# Mutating a minibinder against a Fundicoccus ignavus FeS cluster biogenesis protein

A short helix bearing aromatic and aliphatic side chains, bordered by loops with polar and charged groups, poses a double problem: a binder must cover the greasy surface without stranding those groups away from water. The target here, an FeS cluster biogenesis domain-containing protein from Fundicoccus ignavus, presented such a site to a 79-residue minibinder. All structures and binding outcomes were computed, and none was measured.

Target sequence: MMELTFTEAAVSALSERHAVNQLSLFYDAGTEVCACANSGVFRLIANDNNDPYDTIIDTNLGQVKAQGWAMIYLDAHNVIDYSSDRHSFVLKSERGFLNLNLSLKVLPNETVASK

Starting binder: SLSREEVVERILRLIEEYMERAESEEEYEVAKFLYRRLRRTGDVEEVLRLLERFIPYLGPKDRKFLREFRERVEEIVRQ

Folding the sequences together gives this model.
Amino acid sequence: MMELTFTEAAVSALSERHAVNQLSLFYDAGTEVCACANSGVFRLIANDNNDPYDTIIDTNLGQVKAQGWAMIYLDAHNVIDYSSDRHSFVLKSERGFLNLNLSLKVLPNETVASK
Amino acid sequence: SLSREEVVERILRLIEEYMERAESEEEYEVAKFLYRRLRRTGDVEEVLRLLERFIPYLGPKDRKFLREFRERVEEIVRQ
């Protein structure tokens, strides 16, 4: 069983950005330049109502949507932290850092009268 | 019985077979990831643990495919 946990710092950083709802851990396979995982990079997306996701991860923030095949790039114990020195989220595991600069994209939460 | 080095080599060849016959980018990338990890570490038990954690997150077709791969790895380990 795989674990994913947000630290208190990560939860605070997400809360400040109004980004604690409808979270997805998205693996972007189109990026090679800075990927800690060979051919792609993980990103966080909040308010994500798109549906490319075919699995979920249970976390201390509830269920996070994910792509099943990308789970091979995680380890047994994964942690999302926030580094105030780096001004970025980080994804790490028992083996070290998986992504030192885990981006957050906050999608619009409006669904009515939006143009 | 096989030495550790012989087991690792047989599993690496098995992974190469799966890379060659991959029918999707996902299948190829997973096989490539396992190959690189095993080649670097020589840790067969880690490969089995990775598969055990990973397979449940997949749809039925992909689970069947990787369960078959896992069984072949386990068979080599038992030799």
């Amino acid at each position: 069983m795989m674990e994913l946990t947000f630290t208190e710092a990560a939860v605070s950083a997400l809360s400040e950005r109004h980004a604690v709802n409808q979270l997805s851990l998205f693996y972007d396979a189109g990026t090679e330049v800075c990927a800690c995982a060979n051919s792609g990079v993980f990103r966080l997306i909040a308010n994500d109502n798109n549906d490319p996701y075919d699995t979920i991860i249970d976390t201390n923030l509830g269920q996070v949507k994910a792509q099943g095949w990308a789970m091979i790039y995680l380890d047994a114990h994964n942690v999302i932290d926030y580094s105030s020195d780096r001004h970025s989220f980080v994804l790490k595991s028992e083996r070290g850092f998986l992504n030192l600069n885990l981006s957050l994209k906050v999608l619009p939460n409006e669904t009515v009268a939006s143009k | 019985s096989l030495s550790r080095e012989e087991v690792v080599e047989r599993i690496l060849r098995l992974i190469e077979e799966y890379m060659e016959r991959a029918e999707s980018e996902e299948e190829y990338e997973v096989a490539k990831f396992l190959y690189r990890r095993l080649r670097r570490t020589g840790d067969v038990e880690e490969v089995l643990r990775l598969l055990e954690r990973f397979i449940p997150y997949l749809g039925p077709k992909d689970r069947k495919f990787l369960r078959e791969f896992r069984e072949r790895v386990e068979e080599i380990v038992r030799q």

The binder's second and third helices lay against the target helix carrying Gly68, Trp69, Met71, Ile72 and Tyr73.

## 1. E26P and R40A

In binder helix 2, Glu26 rested against target Trp69, while Arg40 had no lasting contact. Against the starting design, the mutant lost heavily on predicted affinity. It had no reliable pose. Proline may have disturbed the helix, although its effect was not isolated.

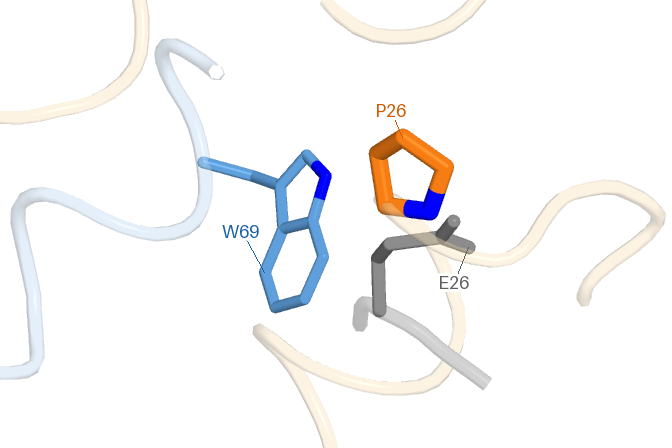
E26P near target Trp69, with the old side chain in gray, the new in orange and the target in blue. These views use one predicted model apiece and draw its polar contacts as dashes; the discussion ignores those that don't recur across predictions.

## 2. E26A, F33M and R53K

Binder Glu26 touched target Trp69, Phe33 covered target Ile72 and Tyr73, and Arg53 in helix 3 met target Ala76. The mutated sequence was predicted to bind much more loosely. Its placement was uncertain, perhaps because three packing contacts were altered together.

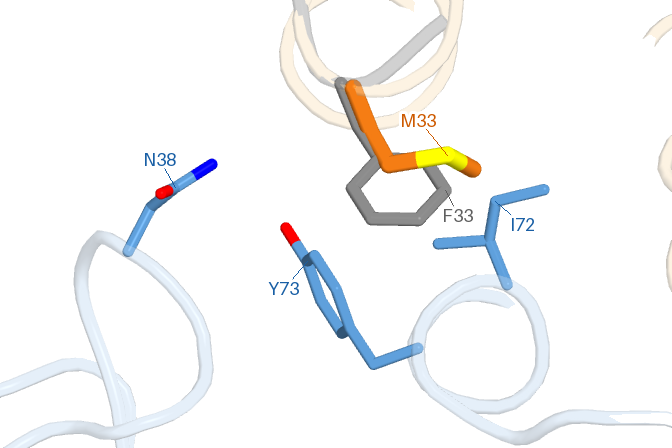
F33M laid onto the earlier pose, with target Asn38, Ile72 and Tyr73.

## 3. E26K and V30I

One helical turn apart, binder Glu26 and Val30 contacted target Trp69 and Ile72, respectively. The mutant was modelled as binding far worse. Lys26 still met Trp69, but Ile30 only grazed Ile72. Binder Tyr57 exchanged target Thr55 for Gly68, which binder Leu58 released, suggesting that the packing had shifted unfavorably.

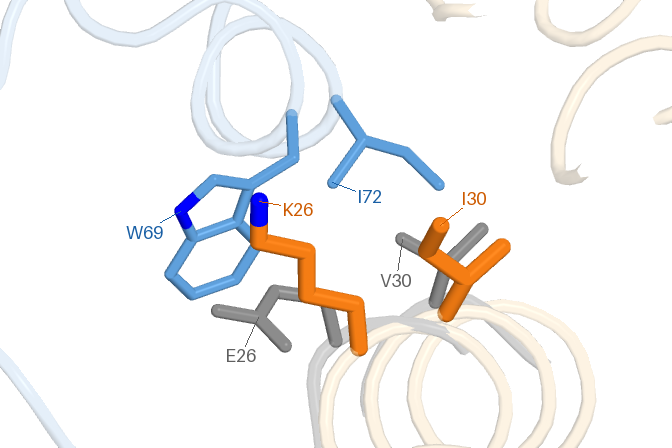
V30I and E26K with target Trp69 and Ile72.

## 4. V30M and L34V

Binder Val30 sat against target Ile72, which Leu34 only brushed. Predicted affinity showed a steep decline from the best design so far. Met30 reached target Trp69 and Ile72, and Val34 remained marginal. Binder Glu29 gained Trp69 and Leu50 gained Ile72, while Leu58 lost target Gly68. These mostly added contacts did not explain the decline.

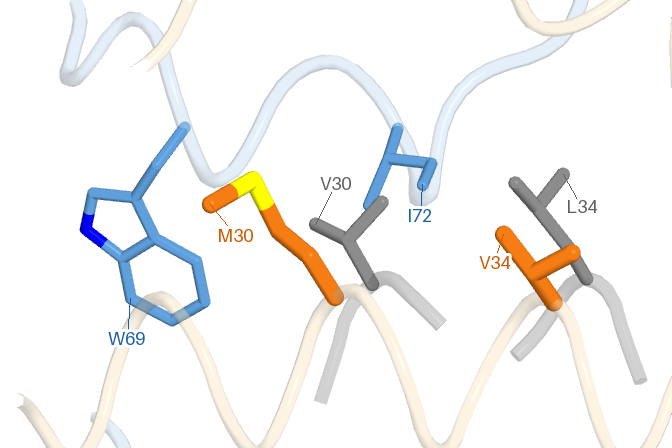
V30M and L34V with target Trp69 and Ile72.

## 5. R37Q and Y57E

Binder Arg37 lay near the like-charged target Arg95, and Tyr57 in helix 3 covered target Met2, Thr55 and Met71. Versus the best design so far, the mutant was predicted to be much the weaker binder. No dependable pose emerged. Placing a carboxylate beside two methionines plausibly cost more than any relief of repulsion returned.

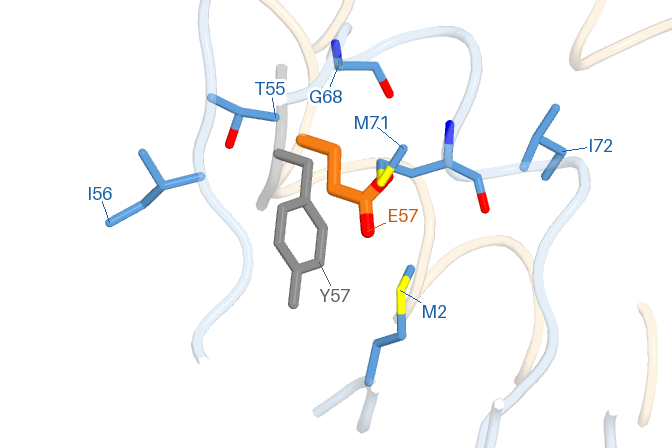
Y57E laid onto the earlier pose, with target Met2, Thr55, Ile56, Gly68, Met71 and Ile72.

## 6. R36T, R37E and L50Y

Binder Arg36 hydrogen-bonded to target Asn38, Arg37 neighbored target Arg95, and Leu50 skimmed target Ile72 and Leu74. The mutant lost by a wide margin on computed affinity. It could not be placed reliably. Removing the Arg36 bond or adding a bulky ring may have outweighed any attraction between Glu37 and Arg95.

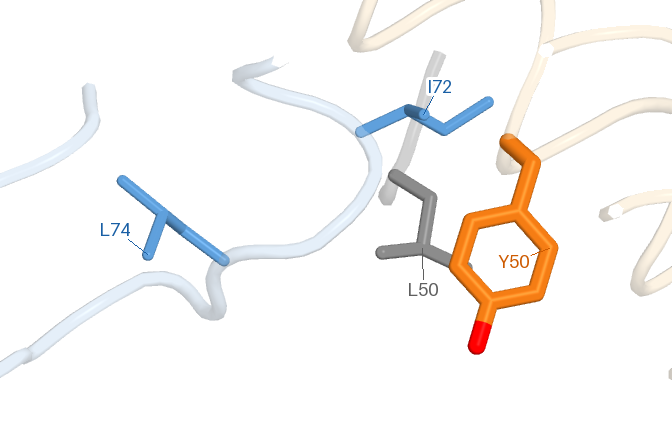
L50Y with target Ile72 and Leu74.

## 7. E26I, F33N and L34F

Along binder helix 2, Glu26 met target Trp69, Phe33 covered target Ile72 and Tyr73, and Leu34 grazed Ile72. This sequence was expected to bind far more loosely. Its pose was unresolved. Small, polar asparagine was probably a poor cover for the hydrophobic pair, though the other mutations could have contributed.

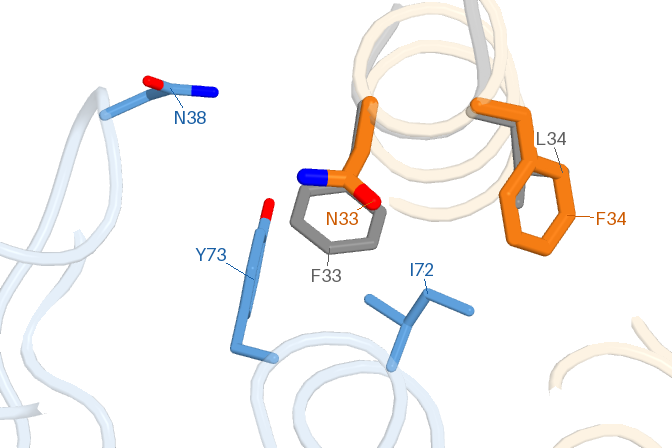
F33N and L34F laid onto the earlier pose, with target Asn38, Ile72 and Tyr73.

## 8. E26M, F33Y and R53K

These binder positions originally contacted target Trp69, the Ile72–Tyr73 pair and Ala76, respectively. The mutant was predicted to bind worse. It adopted a different pose, with Met26 against target Tyr27, Ala29 and Trp69. Tyr33 hydrogen-bonded to target Asp54 and touched Gly68 and Trp69, while Lys53 formed a salt bridge with target Asp51 and touched Pro52. The new contacts apparently did not repay the loss of the original arrangement.

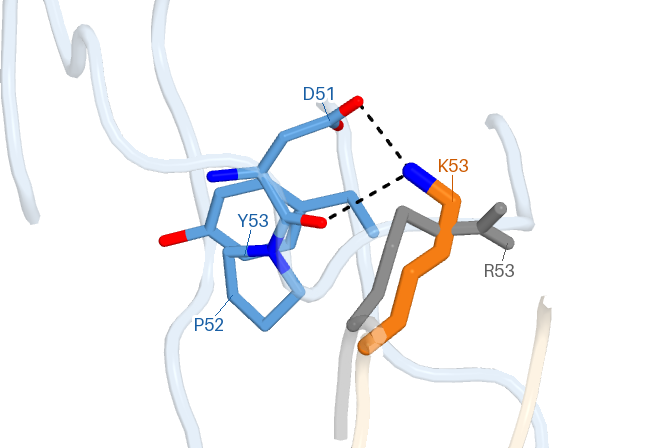
R53K with target Asp51, Pro52 and Tyr53, the old binder laid onto the new pose.

## 9. E29M and P56N

Binder Glu29 lightly touched target Ser39 and Tyr73, while Pro56 in helix 3 had no consistent partner. Modelled affinity fell sharply from the best design so far. No trustworthy pose was found, and the sparse original contacts offered no explanation.

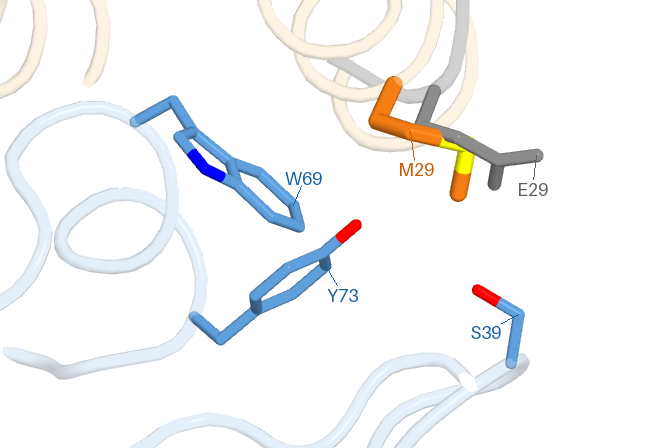
E29M laid onto the earlier pose, with target Ser39, Trp69 and Tyr73.

## 10. V30L and F54S

Binder Val30 met target Ile72, and Phe54 in helix 3 spanned target Trp69, Met71 and Ile72. The mutant was predicted to be the weaker binder by far. Leu30 reached both Trp69 and Ile72, but Ser54 retained only Ile72. Serine probably left the hydrophobic center underfilled.

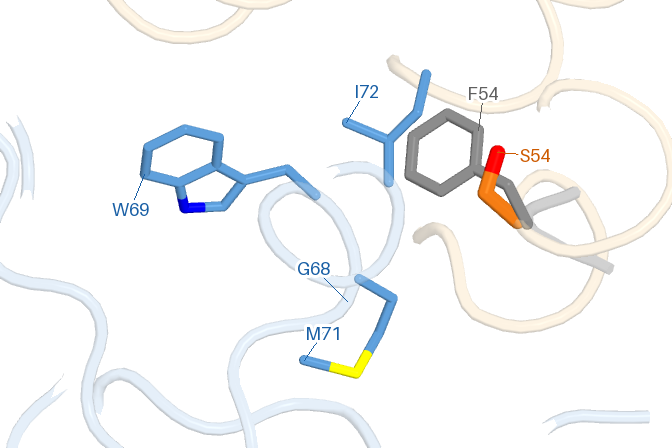
F54S with target Gly68, Trp69, Met71 and Ile72.

## 11. F33W and R37F

Binder Phe33 lay over target Ile72 and Tyr73, with Arg37 near target Arg95. Against the best design so far, the mutant lost badly on predicted affinity. Its binding geometry was uncertain. Two large rings one turn apart may have crowded this face.

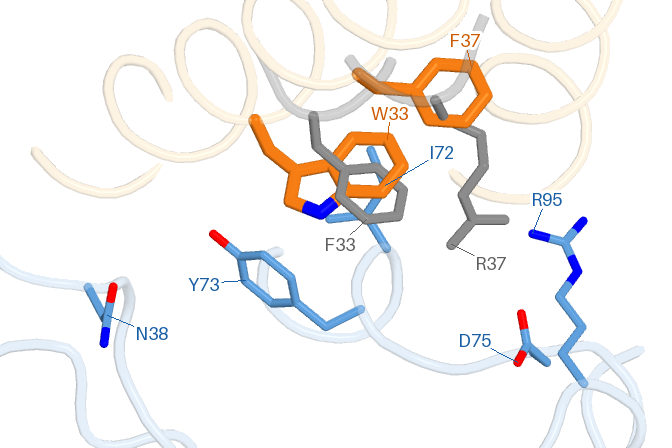
F33W and R37F with target Asn38, Ile72, Tyr73, Asp75 and Arg95.

## 12. E26L and F54E

Binder Glu26 and Phe54 shared target Trp69, and Phe54 also met target Met71 and Ile72. The sequence was computed to bind much more loosely. No credible pose resulted, consistent with the cost of burying a charge among nonpolar side chains.

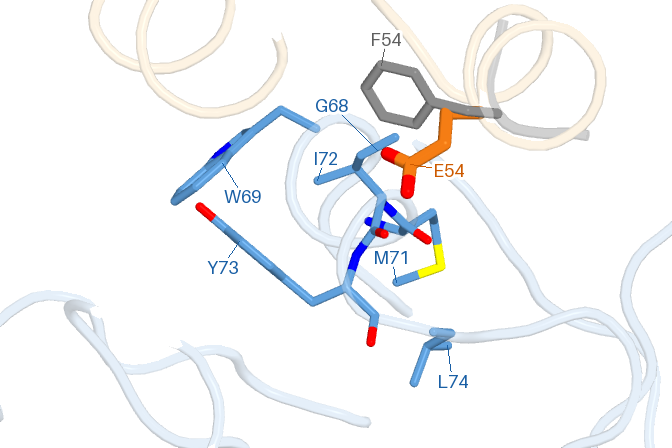
F54E laid onto the earlier pose, with target Gly68, Trp69, Met71, Ile72, Tyr73 and Leu74.

## 13. E29L, F33Y and F54L

Binder Glu29 grazed target Ser39 and Tyr73, while Phe33 and Phe54 together covered target Trp69, Met71, Ile72 and Tyr73. The mutant was predicted to bind better and replaced the starting design as the best so far.

Tyr33 kept Ile72 and Tyr73, and Leu54 kept Trp69, Met71 and Ile72. Leu29 brushed target Ala29 and Tyr73, and binder Arg36 gained packing against target Ala37. Position 54 thus seemed to need hydrophobic bulk but not a ring. No single mutation could be credited, and F33Y had also appeared in a losing mutant.

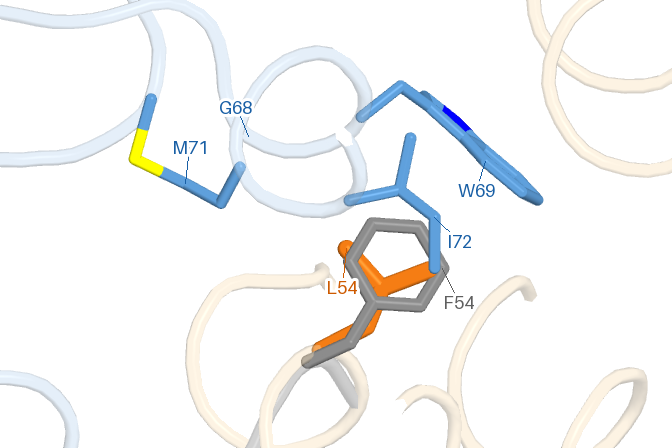
F54L with target Gly68, Trp69, Met71 and Ile72.

## 14. R37L and L50R

In mutant 13, binder Arg37 pressed against the like-charged target Arg95, and Leu50 rested on target Ile72. Predicted affinity improved, and both mutations were carried forward.

Leu37 made no persistent contact. Arg50 hydrogen-bonded to the backbone of target Ile72 and Leu74 and formed a salt bridge with target Asp75. Binder Glu46 gained packing and a salt bridge with Arg95, although binder Arg49 and Arg50 now lay near that positive charge. Arginine's reach and multiple hydrogen-bond donors probably suited the backbone carbonyls and carboxylate at the target helix's end, but removing Arg37 may also have helped.

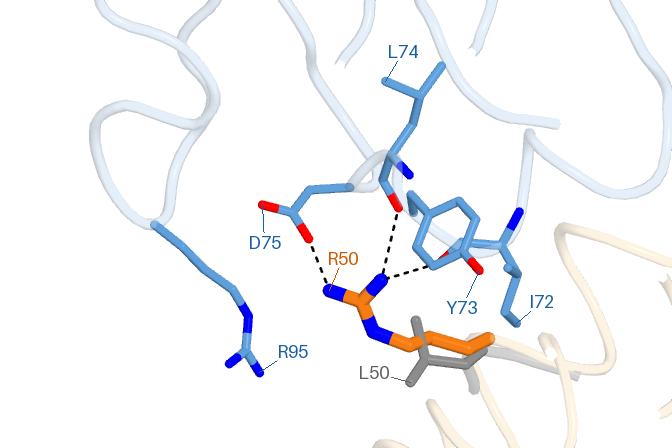
L50R with target Ile72, Tyr73, Leu74, Asp75 and Arg95.

## 15. K32Y and Y33L

In mutant 14, binder Lys32 skimmed target Ala35 and Ala37, while Tyr33 covered target Ile72 and Tyr73. Versus that design, the new mutant was expected to be a far weaker binder. Tyr32 only brushed target Cys36 and Ala37, and Leu33 held Tyr73 but lost Ile72. Leucine may have lacked the breadth to cover both.

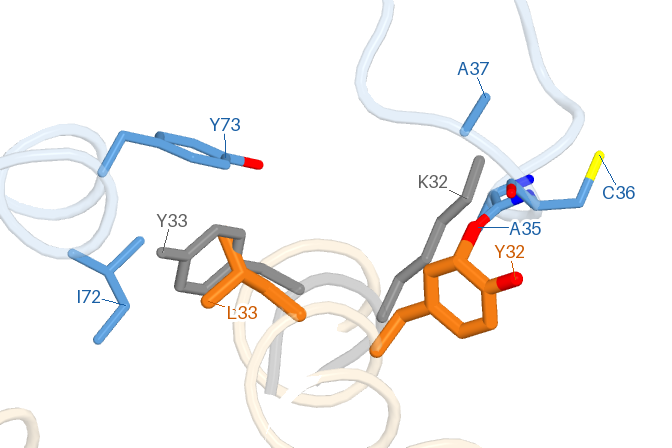
K32Y and Y33L with target Ala35, Cys36, Ala37, Ile72 and Tyr73.

## 16. E25Y and L66V

Again in mutant 14, binder Glu25 in helix 2 had no stable contact, and Leu66 in helix 4 met target Trp69. The new mutant won on predicted affinity, and both mutations were kept. Tyr25 grazed target Ala29, and Val66 still met Trp69. Binder Arg49 no longer lay near target Arg95, while Glu46 lost its packing there but kept the salt bridge. Reduced repulsion may have helped, though these small changes did not clearly explain the gain.

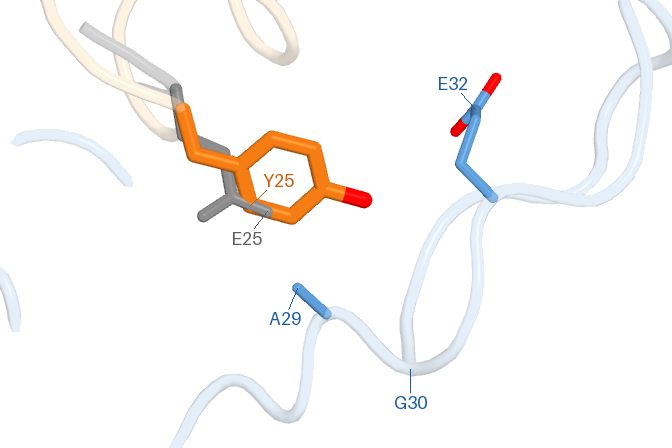
E25Y with target Ala29, Gly30 and Glu32.

## The resulting design and the target's preferences

Mutant 16 was the best overall and was predicted to bind far better than the start. It carried E25Y, E29L, F33Y, R37L, L50R, F54L and L66V.

Final binder: SLSREEVVERILRLIEEYMERAESYEEYLVAKYLYRLLRRTGDVEEVLRRLERLIPYLGPKDRKFVREFRERVEEIVRQ

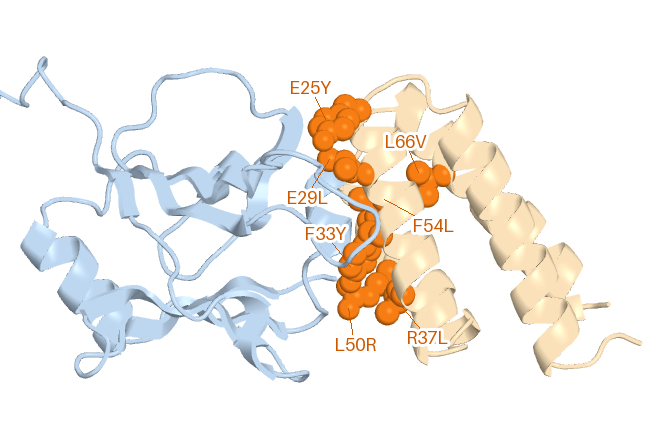
The final complex, with the target in pale blue, the binder in pale orange and side chains differing from the start as orange spheres.

The predictions favored close, moderately sized packing around target Trp69 and Ile72. Binder Val30 and Leu54 touched both, a six-membered aromatic ring at position 33 spanned target Ile72 and Tyr73, and binder Tyr57 covered target Met2, Thr55 and Met71. Binder Glu26, Glu27, Leu58, Phe65 and Val66 surrounded Trp69, with Asp62 adding a hydrogen bond.

At the rim, they favored long, charged side chains with specific partners: binder Arg50 for target Asp75 and the nearby backbone, Glu46 for target Arg95, and Lys32 and Arg36 for the backbone of target Cys34 and Cys36.

They disfavored mutants that replaced binder Glu26, enlarged Val30, put serine or glutamate at 54 or glutamate at 57, or gave position 33 tryptophan or a nonaromatic side chain. Because every mutation came with others, these preferences remained inferences from combinations.